Mutating a minibinder against a DUF3299 domain-containing protein

The target was a DUF3299 domain-containing protein from Cyanophyceae.

Target sequence: MVMTLEEAIMKVAQLDPYQNVNIPFTPYITSPSGKVTVEPQMTRGFAFCSICNMVTGDGSITVRHIDGRTVEFHPVLYHYVKVGHPVPVAANRFDGVVSWKYGRRILGEEEKLNNITLLVDIMSDA

Starting binder: PLPPLSEKEREFARDNLKLVRRKIARYAEHAAKHGSEEAAAYAEEHRQLLAMSERWVREHGLDPEAELRRGQ

All structures and binding changes below came from computational predictions, and none was measured.

Predicted binding affinity following E45H+M52Y turned out lower than for the starting binder, which remained the current lead. E45 had formed a salt bridge with target R44, whereas H45 hydrogen-bonded to the backbone of target R44 and G45. Y52 kept methionine's contacts with target F46 and V55 and added F48. Losing the charge pair may have mattered, but the mutations were not separated.

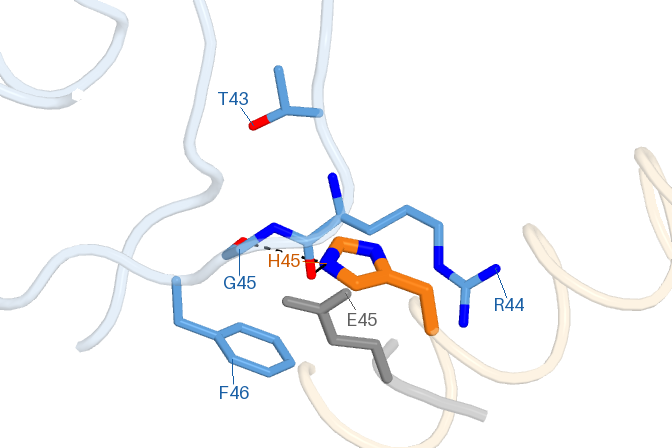
E45H beside target T43, R44, G45 and F46, with the old side chain gray, the new one orange and target residues blue. These views use one predicted model apiece and draw its polar contacts as dashes; the text counts only contacts that most of the models share.

According to the prediction, E7P+E9M+R26I made the binder better at holding the target, and this design became the current lead. All three sat in the first helix, where position 7 made no lasting contact before or after. E9 had touched only target V83, while M9 also reached C52 and H85. I26 kept arginine's contact with target F25 and added Y18. Nonpolar side chains plausibly suited these largely hydrophobic patches better than charged ones, though no single mutation could be credited.

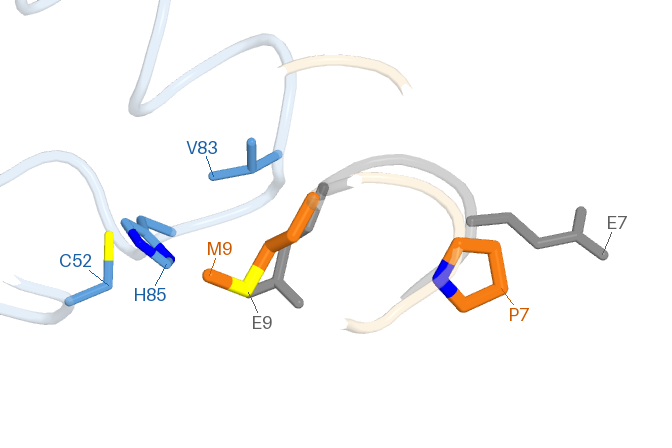
E9M and E7P with target C52, V83 and H85.

A quick computational pass on E45S suggested that it helped binding, so it was carried forward. In the second helix, serine still touched target R44 but gave up the salt bridge and the contacts with G45 and F46. Elsewhere, binder K23 gained a hydrogen bond to the backbone of target Y18, and binder I26 reached target P24. The salt bridge was evidently dispensable, and a smaller side chain may have let the helices settle differently.

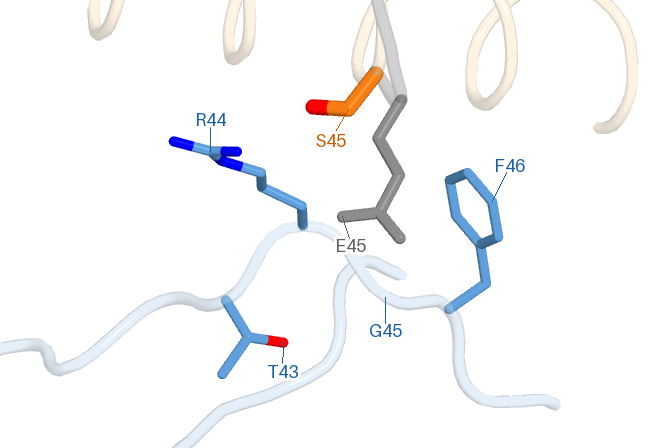
E45S beside target T43, R44, G45 and F46.

Computationally, the binder carrying R22M+L49D bound far less favorably than the current lead. R22 had no stable contact in that lead, and M22 touched target V21. L49 had rested against target F46, V55 and T56, but D49 retained only F46. Placing a charge on this mostly nonpolar surface was the likelier cause, although it was not tested alone.

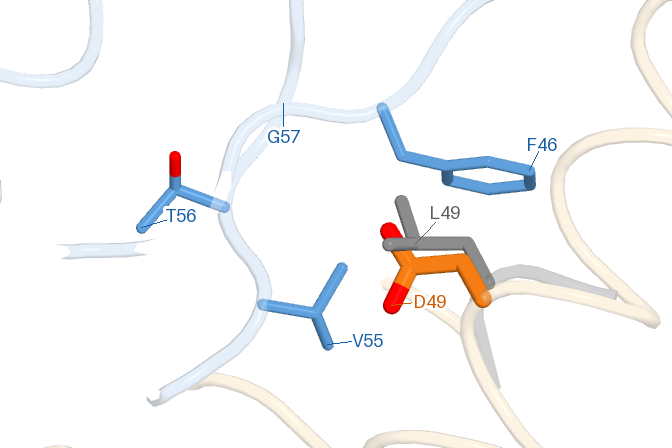
L49D with target F46, V55, T56 and G57.

The predicted consequence of I26R+E38D was greatly weakened binding. The restored arginine exchanged isoleucine's contact with target P24 for V21 and F25, and hydrogen-bonded to the target backbone at P17, N20, V21 and I23. Binder position 38, previously unengaged, formed a salt bridge with target R44. These polar gains apparently did not offset the losses, which included the contacts of binder L19 and H46 with target Y18.

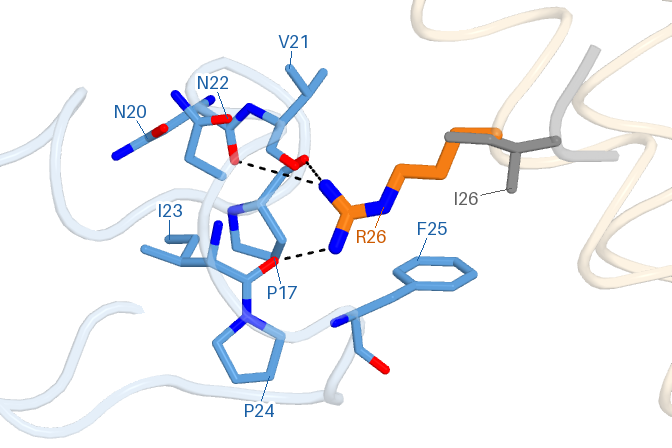
I26R with target P17 and N20 through F25.

Modelled affinity following I26F turned out much lower. The ring lay against target F25 instead of P24, and binder K23 and H46 lost their hydrogen bonds to target Y18, as did binder Y42 to target M42. The larger side chain seemed to disturb how both helices met the target.

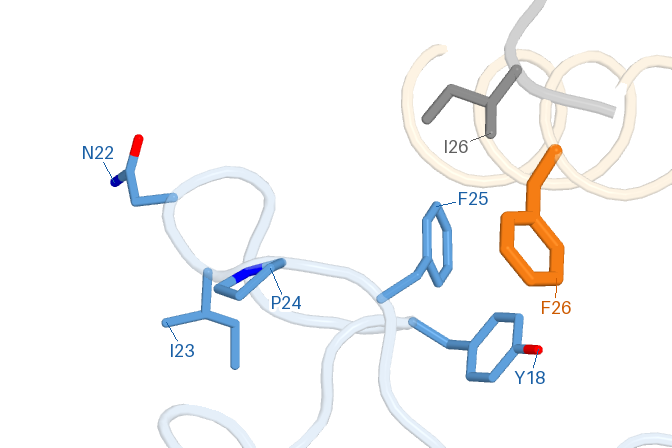
I26F with target Y18 and N22 through F25.

According to the prediction, K8N+L19N+W56M made the binder far worse at holding the target. In the current lead, K8 had touched target V83, L19 had lain against target Y18 and Q19, and W56 had covered target C52 and M54 while hydrogen-bonding to the C52 backbone. The mutant could not be placed reliably on the target, so there were no new contacts to explain the drop.

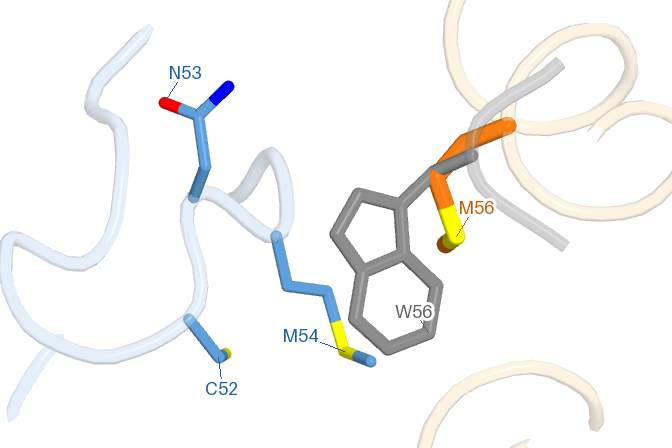
W56M with target C52, N53 and M54.

On a quick pass, F12Y+W56Y seemed to help predicted binding, and both mutations joined the current lead. Y12 kept phenylalanine's contacts with target M54, H79, K82 and V83, though not Y78. Y56 preserved the hydrogen bond to the target C52 backbone, with its ring against N53 and M54 rather than C52 and M54. Binder M9 also reached target M54 and H79. Both positions stayed aromatic, and the pair perhaps fitted more closely around target M54.

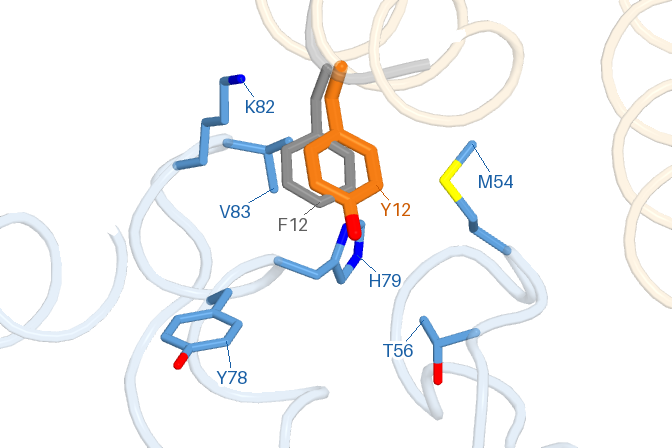
F12Y with target M54, T56, Y78, H79, K82 and V83.

Computationally, the design carrying I26W bound much less favorably than the current lead. Isoleucine now sat against target N22 and P24, and tryptophan left both for F25. Binder K23 lost its hydrogen bonds to the backbone of target Y18 and V21, and binder Y27 came off target P24. This suggested that the target loop had little room for a bulky ring here.

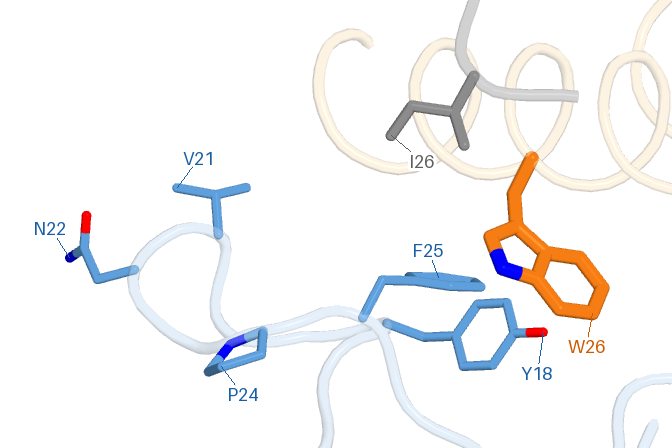
I26W with target Y18, V21, N22, P24 and F25.

The computed consequence of I26F, now made alongside Y12 and Y56, was again greatly weakened binding. Like tryptophan, phenylalanine moved to target F25 and cost binder K23 and Y27 the same contacts. Binder R22 gained hydrogen bonds to the backbone of target V21 and I23, apparently a poor replacement for the fit that isoleucine allowed.

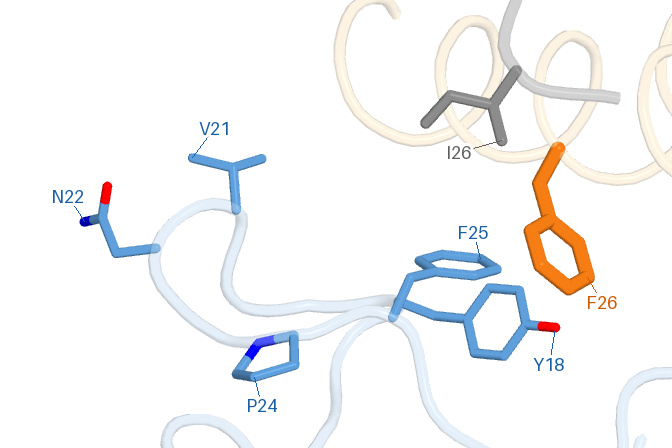
I26F with target Y18, V21, N22, P24 and F25.

Predicted affinity following Y42F+Y56E turned out far lower. Without its hydroxyl, binder position 42 no longer hydrogen-bonded to the target M42 backbone, and it traded target F25 for T43 while staying on R44. E56 bonded to the backbone of target V55 instead of C52 and brought a charge next to M54. Either the missing hydroxyl or the missing ring could have been responsible.

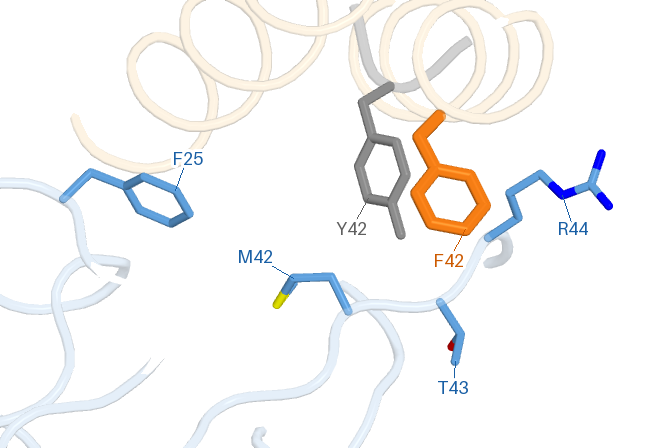
Y42F with target F25, M42, T43 and R44.

According to the prediction, Y27V+S45M+H46L left the binder much worse at holding the target. V27 kept target F25 but lost P24, and L46 could not make histidine's hydrogen bond to target Y18. M45 reached target F46 as well as R44, without rescuing the design. Binder I26 also slipped off target N22 and P24, suggesting a wider rearrangement along that loop.

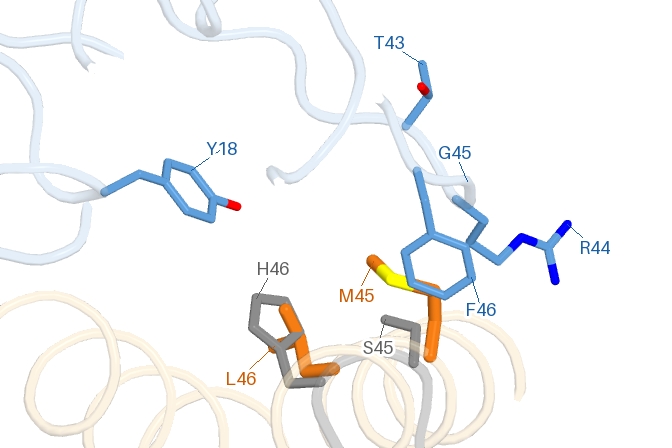
S45M and H46L with target Y18 and T43 through F46.

A quick computational pass on M9A+L49F suggested that it hurt binding severely. M9 had spanned target C52, M54, H79 and V83, whereas alanine only grazed M54 and V83. F49 kept leucine's partners and added target G57, yet binder I26 lost target N22 and P24. A gap at position 9, crowding at position 49, or both might have caused the loss.

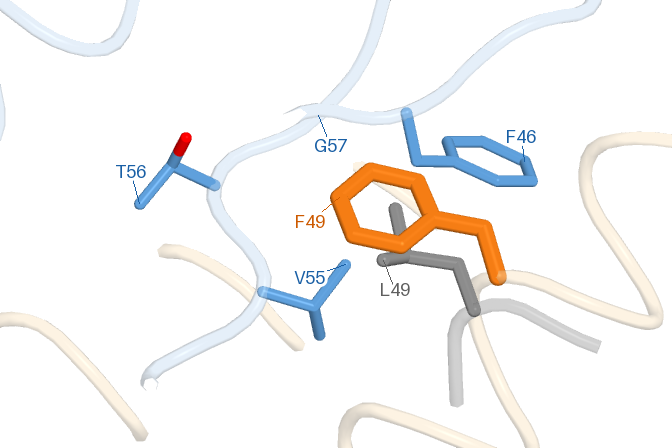
L49F with target F46, V55, T56 and G57.

Computationally, the binder carrying Y27V alone compared very unfavorably with the current lead. Tyrosine had lain against target P24 and F25, while valine held no consistent contact, and neighboring binder I26 lost target N22 and P24. Valine was probably too short to stand in for a ring against proline and phenylalanine. This mutation could by itself have accounted for the earlier drop with Y27V+S45M+H46L.

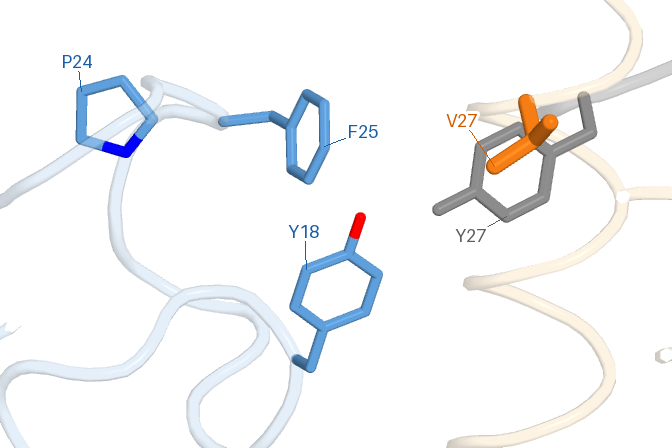
Y27V with target Y18, P24 and F25.

The predicted consequence of A13G was essentially preserved binding, and the current lead was kept. Alanine and glycine each only brushed target M54, so the methyl group appeared to contribute little to the interface.

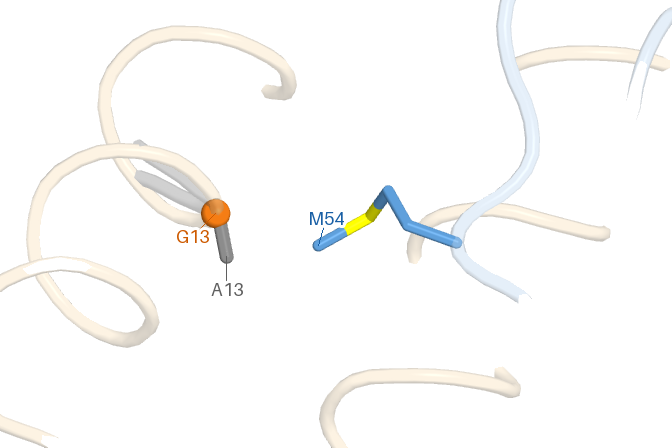
A13G beside target M54.

Computed affinity following L49G turned out lower. Leucine had covered target F46, V55 and T56, while glycine scarcely reached F46 and V55. Across the interface, binder K23 lost its hydrogen bond to the target V21 backbone. Together with the aspartate and phenylalanine designs, this was consistent with a preference for a medium-sized aliphatic side chain.

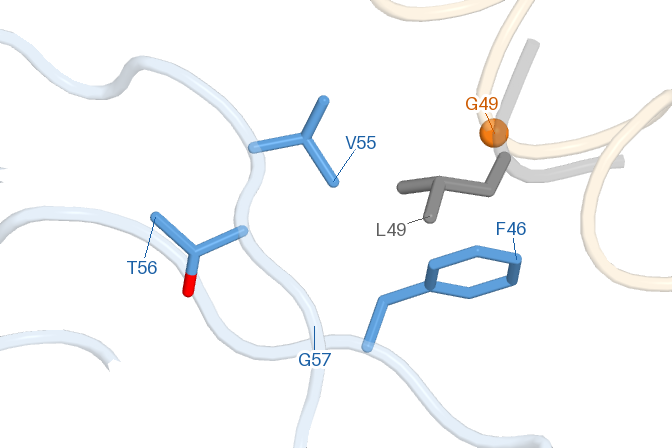
L49G with target F46, V55, T56 and G57.

According to the prediction, Y12A+Q48R made the binder far less able to hold the target. A12 lost tyrosine's contacts with target H79 and K82 and only skimmed M54 and V83, while binder M9 came away from target M54. R48 touched target F46 just as glutamine had. Removing the ring was therefore the more plausible cause, although the added charge could not be excluded.

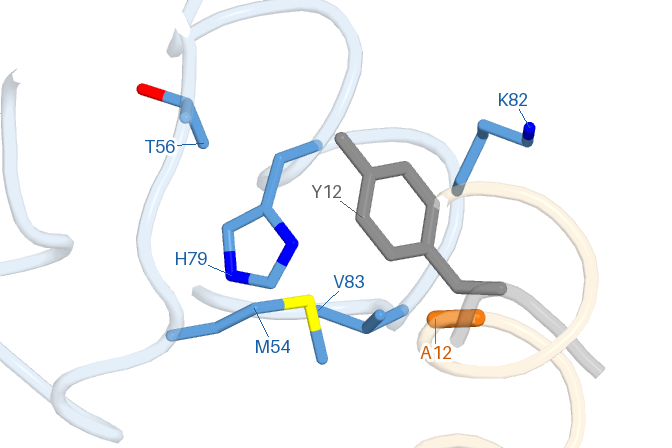
Y12A with target M54, T56, H79, K82 and V83.

On a quick pass, Y12F+Y27F+S53R seemed to hurt predicted binding badly. Y12 had sat among target M54, H79, K82 and V83, Y27 had met target P24 and F25, and S53 had lightly touched target V55. No dependable bound arrangement emerged, so contacts could not explain the result. Earlier leads had tolerated F12, which cast more suspicion on the other mutations or on the combination.

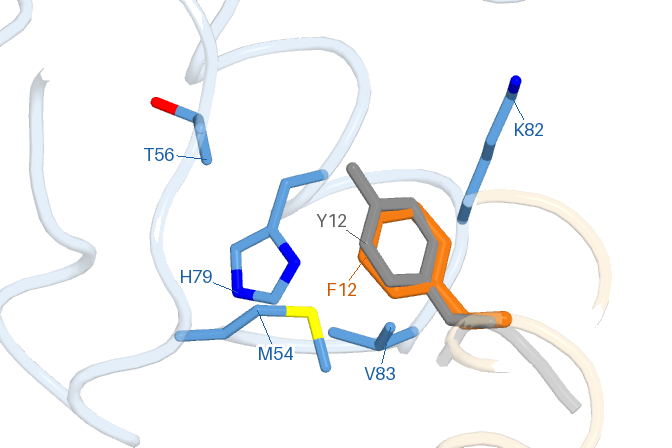
Y12F with target M54, T56, H79, K82 and V83.

The best design overall carried E7P+E9M+F12Y+R26I+E45S+W56Y. It was predicted to bind far better than the starting binder, with a confidently modelled interface.

Final binder: PLPPLSPKMREYARDNLKLVRRKIAIYAEHAAKHGSEEAAAYAESHRQLLAMSERYVREHGLDPEAELRRGQ

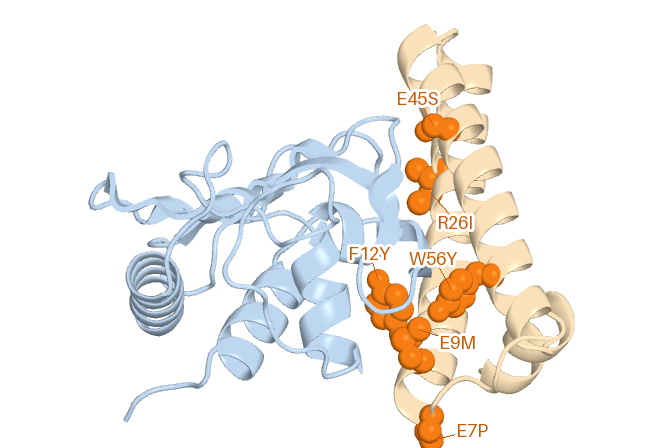
The final complex, with the target pale blue, the binder pale orange and side chains that differ from the start as orange spheres.

The predictions favored a binder that covered three patches of this target. Around target C52, M54, H79 and V83, they favored a long nonpolar side chain at binder position 9 and aromatic rings at 12 and 56, with the tyrosine pair doing best. Along the target loop from N22 to F25, they favored compact, branched I26 beside aromatic Y27, both supported by single mutations. Binder K23, Y42 and H46 supplied hydrogen bonds around that patch. On the surface formed by target R44, F46 and V55, they favored small S45 and aliphatic L49.

The predictions argued against bulky rings at binder position 26 and against shortening 27 or 49. Less directly, from combined mutations, they also disfavored alanine at 9 or 12, arginine at 26 and acidic residues at 49 or 56. Side chains sized to fit the nonpolar patches generally did more for predicted binding than salt bridges to target R44.